Interviewer: The target is a KOW domain-containing protein from Pentapetalae, possibly just one domain of it: MPDILVNVHRTREESVGVIKEVLPDGSYRVALGSSGNGETISALSNEVEAVVPRKSDKIKIIGGELRGSTGKLIGVDGTDGIVKVDDTLDVKILDLVILVKLAQP

The starting minibinder is: SNYTPEEEREIRLASLIKQAMVVLREMQRKARASAGKELSETTAQEDRDLAAAAQRLTREIAAVEAQ

Structure prediction before any mutation:
């Protein structure tokens, strides 16, 4: 799940970070900052929460038949999102709950 | 004095997104309805027409977002 943008709820204020590595114990190495250029910390899985994607965001699909594919969230209507899938360039309707926001390069 | 360009753009984006949703939901409905049924040349053309409309609408959304 690398490069997923997360909110980190760790000792202080919420901060934004980018997952760089999933450790064998299920914790994460998270590089702080929306581009992941800041300090890298270790965070427990219950200390992070995926950032909800909005239209225009780059996203990763984490459930359903297209799990593991990446794409762009073109638009949102209710709980449905229009996703242009990178690999196939197909356009699909997917439930927002199976989408996560990717960090910008 | 009454409209900003950003407001006009968001109104257009919302309209395009709604149109794309209609087309995409129809494509899903047709795919479920035709599972295991005849795939006539007429049905195949209708499916290609819907797919083309969806692609056109998503390109228009991208173009409006880029301005």
């Amino acid at each position: 799940m690398p490069d997923i943008l997360v909110n980190v709820h760790r000792t202080r204020e919420e901060s934004v970070g980018v997952i760089k590595e999933v450790l064998p114990d299920g914790s994460y190495r998270v590089a702080l900052g929306s581009s992941g250029n800041g300090e890298t910390i270790s965070a427990l899985s219950n200390e992070v929460e995926a950032v909800v994607p909005r239209k225009s965001d780059k996203i990763k699909i984490i459930g359903g038949e297209l799990r593991g594919s990446t794409g762009k969230l073109i638009g949102v209507d209710g709980t449905d999102g229009i996703v242009k899938v990178d690999d196939t360039l197909d356009v699909k309707i997917l439930d927002l709950v199976i989408l996560v926001k990717l960090a910008q390069p | 004095s009454n409209y900003t360009p950003e407001e006009e753009r968001e109104i257009r984006l919302a309209s395009l997104i709604k149109q794309a949703m209609v087309v995409l939901r129809e494509m899903q409905r047709k795919a479920r309805a035709s599972a295991g049924k005849e795939l006539s040349e007429t049905t195949a053309q209708e499916d290609r027409d819907l797919a083309a409309a969806a692609q056109r609408l998503t390109r228009e959304i991208a173009a409006v977002e880029a301005q």

Designer: Every structure and binding effect here is a computer prediction, not a measurement.

Interviewer: The first mutant carries I17→V and K18→Y in the binder's first helix. What do those residues touch, and how does it fare?

Designer: I17 rests on the target's G75, and K18 forms a salt bridge with its D77. The mutant is inferior by the score to the starting design, our reference. It has no reliable pose, so I can only suspect the shorter hydrophobic side chain, the lost charge, or both.

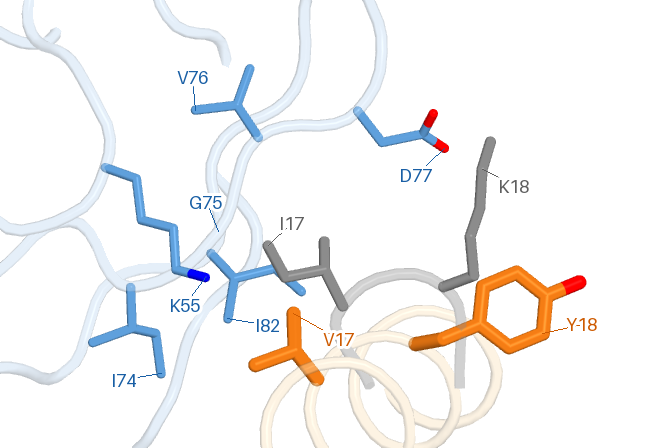
Close-up of I17→V and K18→Y near target K55, G75, D77 and I82, with old side chains gray, new ones orange and target residues blue. Here and below, any dashes link polar atoms that lie close in one sampled model; some don't hold up in repeat predictions, and the text doesn't count them.

Interviewer: What about K18→R with A52→R and Q55→R?

Designer: Besides K18's bridge, little is involved: on the second helix, A52 has no stable contact and the binder's Q55 grazes target V91. The calculation disfavors the set and settles on no clear pose. Arginine keeps the charge at 18, so preserving that charge is not enough in this combination.

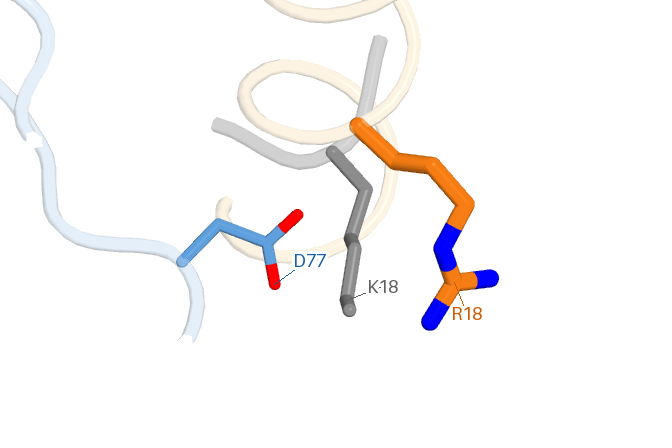
K18→R beside target D77.

Interviewer: And T43→S with A44→E?

Designer: Both sit on the second helix, without steady target contact. The mutant is about level by the score, so the reference stays. The new residues also stay clear of the target, which probably explains the indifference.

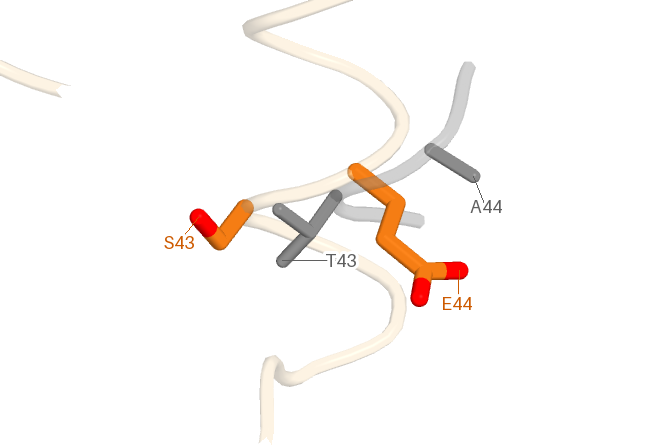
T43→S and A44→E, with no target residue close enough to draw.

Interviewer: Suppose K18→R and Q55→R come with T42→E instead.

Designer: K18 pairs with target D77, Q55 brushes target V91, and T42 has no lasting contact. This mutant is disfavored by the calculation, and its placement is uncertain. Two inferior mutants now share those arginines, which casts suspicion on them without separating their effects.

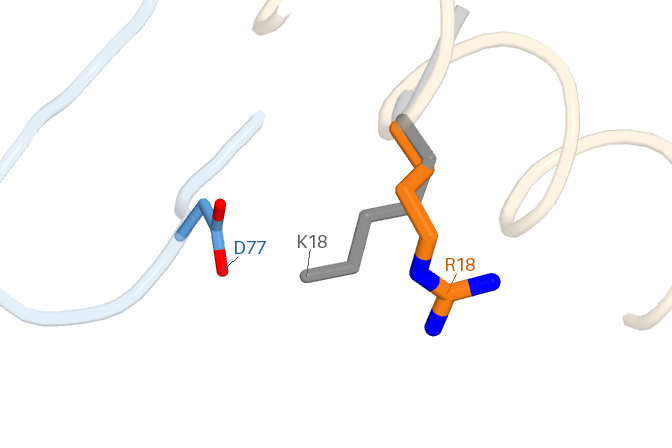
K18→R next to the target's D77.

Interviewer: Next, M21→I and E65→V.

Designer: M21, in the first helix, lies across target D77, D80, G81, I82 and I93. E65, near the end of the second, makes a salt bridge to target K55 and a hydrogen bond to S56. The pair is inferior by the score, with no dependable pose. Valine cannot make those polar bonds, and branched isoleucine may fit poorly at 21.

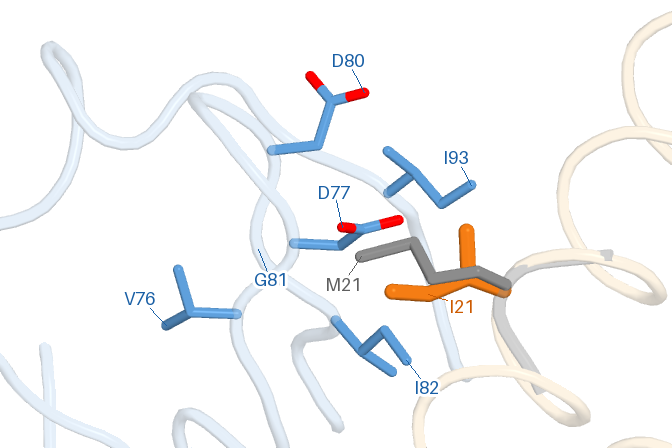
M21→I overlaid on the reference pose, near target D77, D80, G81, I82 and I93.

Interviewer: What does E7→Q do alone?

Designer: E7, early in the first helix, has no regular partner on the target. The calculation is essentially neutral, and we keep the reference. Glutamine finds no partner either, so this charge seems dispensable.

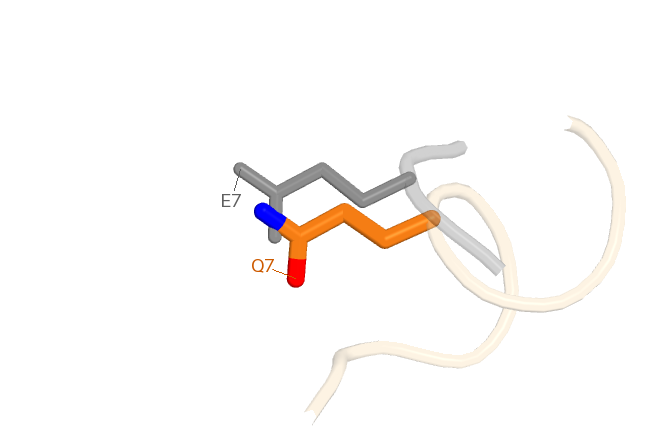
E7→Q, with no target residue near enough to show.

Interviewer: And the binder's Q55→E?

Designer: That glutamine only skims target V91. The mutant is superior by the score and becomes the reference. E55 makes no steady target contact, and the binder's T58 loses its packing on V91, so the contacts don't explain the gain.

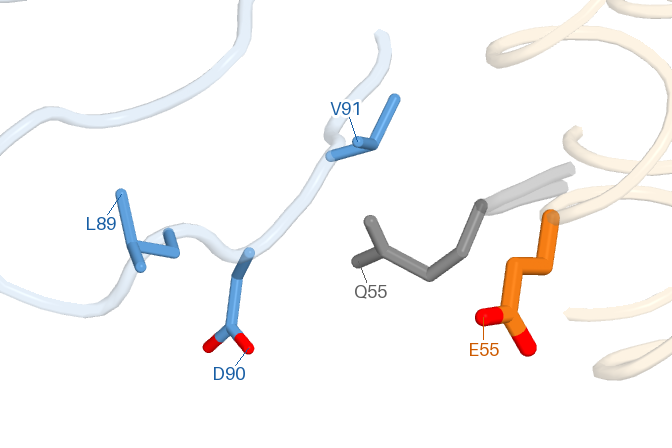
Q55→E near target L89, D90 and V91.

Interviewer: With E55 in place, how about Q28→R and E46→D?

Designer: Q28, on the first helix, lightly touches target I93, while E46, on the second, has no stable contact. The calculation disfavors this one and leaves the pose unresolved. Position 28 borders the interface, making the larger, charged arginine the likelier cause, though aspartate could also weaken the helix.

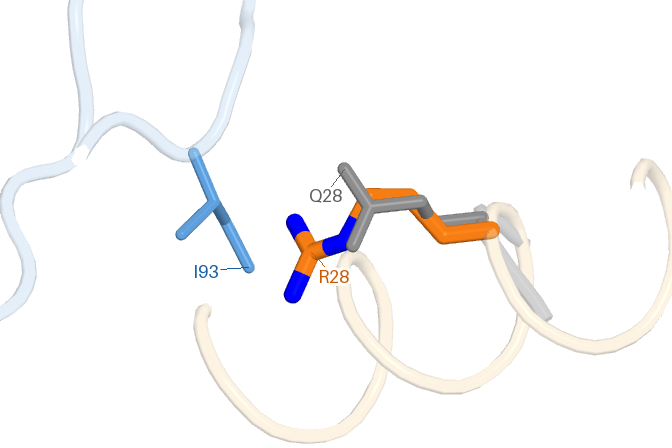
Q28→R overlaid on the reference pose, beside target I93.

Interviewer: Now K18→Q, A20→G and I61→P.

Designer: K18 bridges to target D77, A20 just reaches target I82, and I61 in the second helix packs against target I74. By the score, the mutant is far inferior, and no convincing pose emerges. Glycine loosens helices and proline breaks them, so the fold may suffer on top of the lost salt bridge.

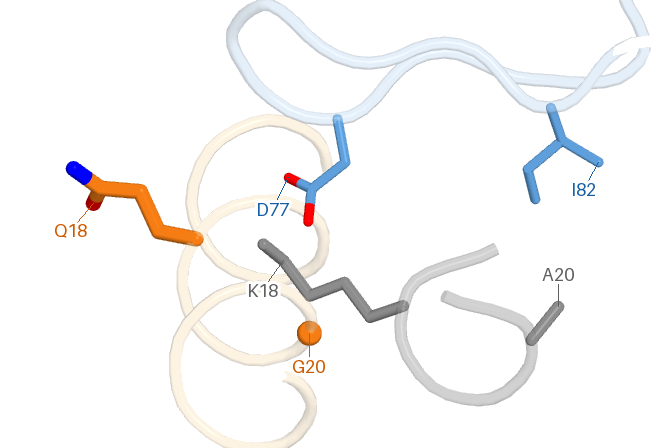
K18→Q and A20→G overlaid on the reference pose, near target D77 and I82.

Interviewer: What happens with K18→R, L24→M and R25→K?

Designer: K18 pairs with target D77. Along the same helix, L24 sits on the target's hydrophobic I82, V91 and I93, and R25 bridges to its D80 while leaning on I93. The calculation strongly disfavors the mutant, which has no trustworthy pose. Each swap conserves the chemical class, suggesting that exact shape matters somewhere in this group.

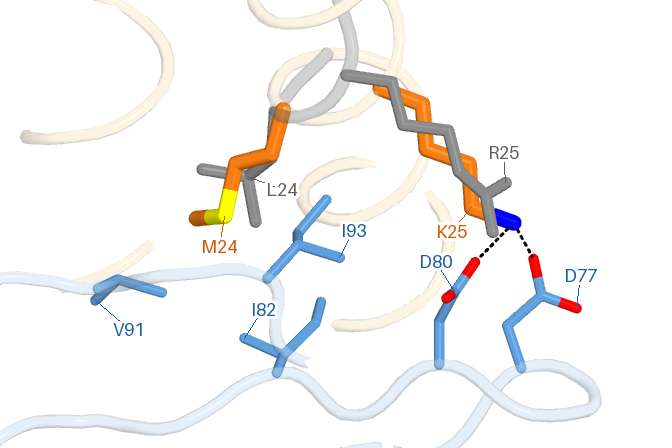
R25→K and L24→M near target D77, D80, I82, V91 and I93.

Interviewer: And L24→I with R25→E?

Designer: Again, L24 covers that hydrophobic patch and R25 pairs with target D80. This mutant is inferior by the score and cannot be placed with confidence. Glutamate would face the target's aspartates, so repulsion is plausible, although isoleucine's branching could contribute.

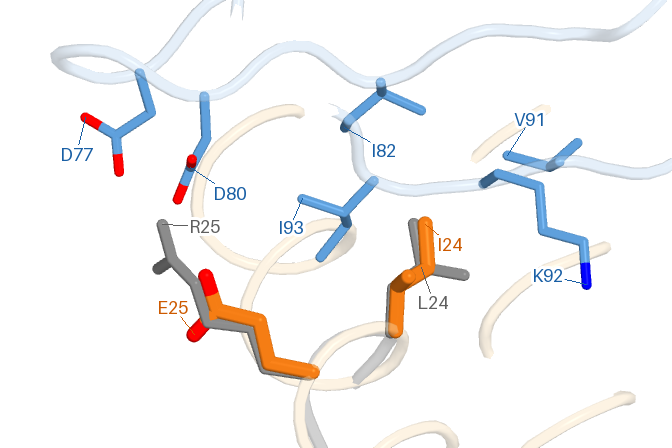
R25→E and L24→I overlaid on the reference pose, near target D77, D80, I82, V91 and I93.

Interviewer: Take E10→D with M21→A.

Designer: E10, on the first helix, now barely reaches target K55, while M21 spreads over the target from D77 to I93. The mutant is far superior by the score and takes over as the reference. D10 has no steady contact, and A21 packs only on D77. However, the binder's R25 and Q28 gain hydrogen bonds to the target backbone, at D77 and I93 respectively. Its T58 regains target V91, though E65 lets go of target S56. Removing methionine's bulk may let the helix seat better, but D10's share is not isolated.

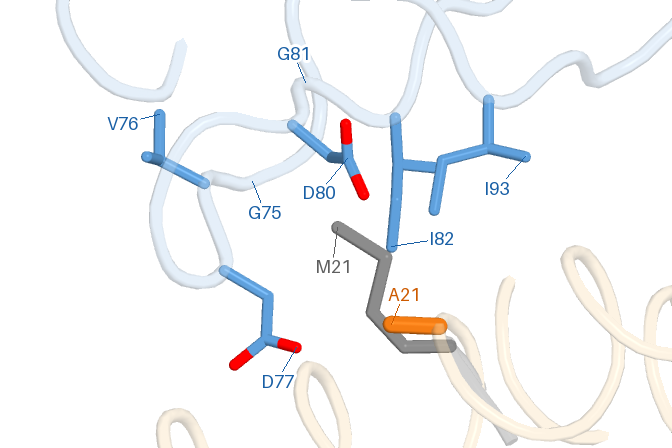
M21→A near target D77, D80, G81, I82 and I93.

Interviewer: Building on that, E6→R, A20→L and E65→D?

Designer: E6 has no steady contact, A20 grazes target I82, and E65 bridges to target K55. The calculation favors the trio, making it the new reference. R6 stays free, L20 packs on I82, and D65 keeps the bridge. The binder's I17 picks up target K55, while its T58 and I61 lose target V91 and I74. Leucine's fuller hydrophobic contact is a reasonable explanation, though it arrives with two other mutations.

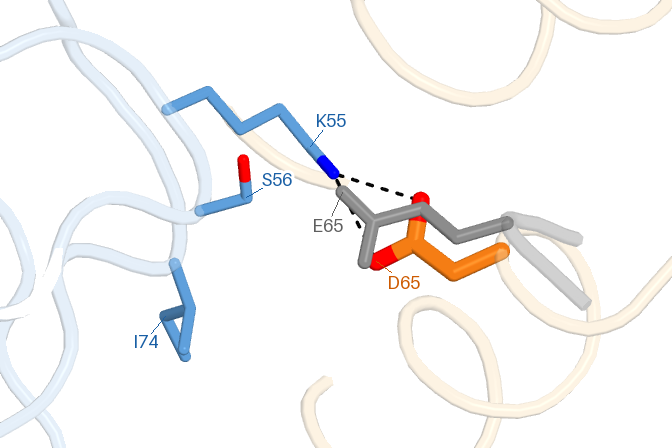
E65→D near target K55, S56 and I74.

Interviewer: Then I17→T, L20→A and A21→M?

Designer: I17 lies against target K55 and G75, L20 against I82, and A21 against D77. The result is far inferior by the score. T17 retains only G75, and A20 hardly reaches I82. M21 recovers its broad contacts and D65 gains a hydrogen bond to target S56, but Q28 loses its bond to the target backbone. Thinner packing at 17 and 20 and crowding at 21 could all contribute. A residue that touches more does not necessarily make a better design.

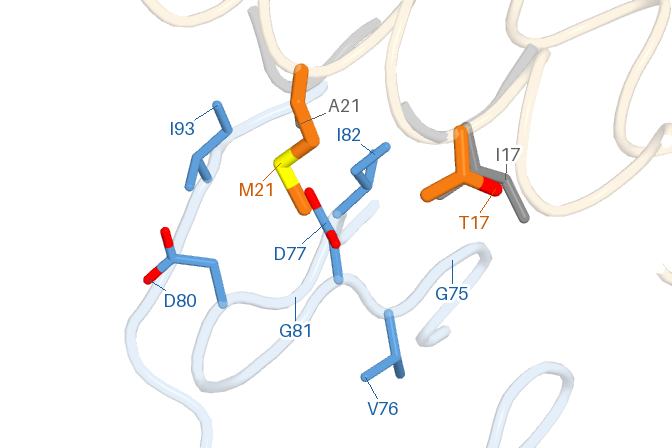
A21→M and I17→T near target G75, D77, D80, I82 and I93.

Interviewer: How about Q28→R with D65→L?

Designer: Q28 hydrogen-bonds to the backbone of target I93, and D65 pairs with target K55. The mutant is disfavored by the calculation. Its pose shifts: R28 bridges to target D77 and D80 and bonds to D77's backbone, while L65 packs on target K84. The binder's I17, L20 and L24 find new partners, but I17 leaves target K55 and G75, and K18 loses D77. Arginine may pull the helix toward the acidic patch just as the anchor at 65 disappears.

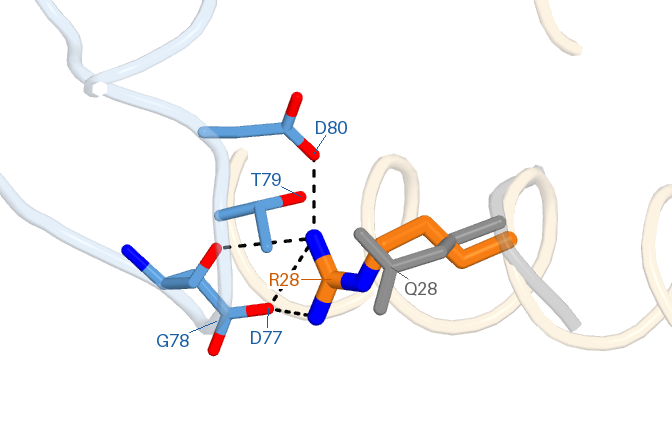
Q28→R near target D77, G78, T79 and D80, with the two binders superimposed.

Interviewer: What of R6→E, A21→M and D65→E?

Designer: R6 has no regular contact, A21 touches target D77, and D65 bridges to target K55. The calculation heavily disfavors these reversions and gives no clear pose. Both mutants that restore methionine fare much worse, which supports a small residue at 21 without proving it.

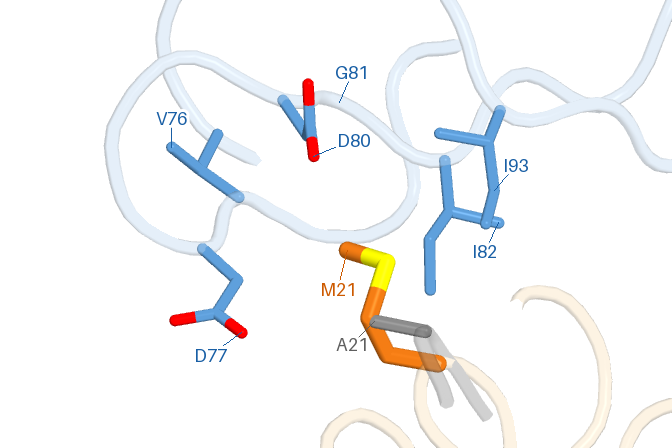
A21→M near target D77, D80, G81, I82 and I93.

Interviewer: Consider I17→T, K18→Y and L24→F.

Designer: I17 packs on target K55 and G75, K18 pairs with D77, and L24 covers I82, V91 and I93. This combination is inferior by the score. The binder adopts a different pose, where Y18 packs on and hydrogen-bonds to target D80, and neither T17 nor F24 holds a contact. Changing these anchors together probably removes what holds the helix in register.

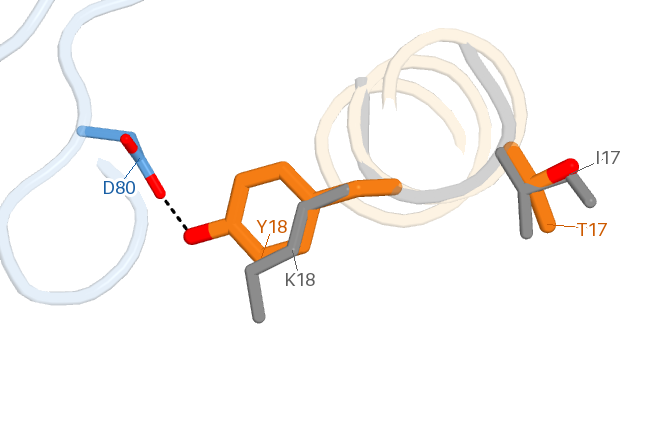
I17→T and K18→Y with target D80, the two binders superimposed.

Interviewer: And L20→Y by itself?

Designer: L20 rests on target I82. Tyrosine is strongly disfavored by the calculation, and the pose becomes uncertain. This time one mutation is responsible. The site tolerates alanine and leucine, so a rigid ring with a hydroxyl is probably too bulky or too polar for it.

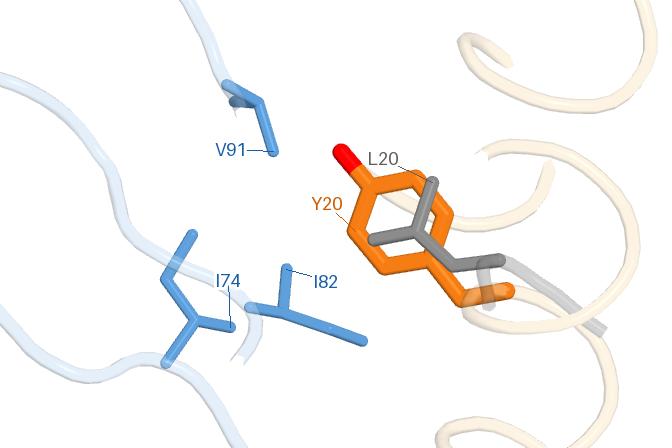
L20→Y near target I74, I82 and V91.

Interviewer: What about L13→E?

Designer: L13, on the first helix, only brushes target K55. The mutant is roughly equal by the score, and the reference stands. E13 packs on K55 and forms a salt bridge with it, but the binder's I17 loses its contact with that lysine. The gain and loss may cancel.

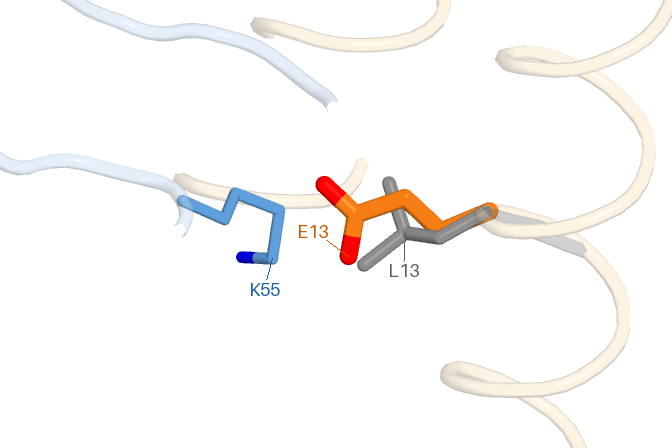
L13→E beside target K55.

Interviewer: Which design comes out best overall?

Designer: The one carrying E6→R, E10→D, A20→L, M21→A, Q55→E and E65→D. It is far superior to the start by the score, and its interface is predicted with confidence: SNYTPREERDIRLASLIKQLAVVLREMQRKARASAGKELSETTAQEDRDLAAAAERLTREIAAVDAQ

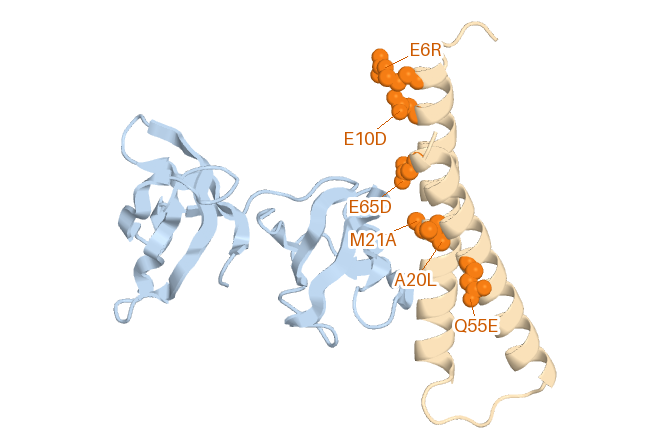
The final complex, with the target pale blue, the binder pale orange and side chains that differ from the start as orange spheres.

Interviewer: So what does this target want from a binder?

Designer: The predictions favor a helix laid across the target's strands, with aliphatic side chains at its center: I17 on target G75 and K55, L20 on I82, and L24 on I82, V91 and I93. They favor a small residue at 21, which seems to let R25 and Q28 hydrogen-bond to the target backbone.

Around that center, they favor complementary charges: K18 and R25 facing the target's acidic D77 and D80, and an acidic residue at 65 facing its K55. Glutamate at binder position 55 also helps, for unclear reasons, while positions 7, 43 and 44 tolerate the swaps tried.

The clearest thing to avoid is tyrosine at 20. On the evidence of combined mutations only, the predictions also argue against methionine at 21, arginine at 28 or 55, replacing I17, K18, L24 or R25, hydrophobic residues at 65, and glycine or proline within the helices.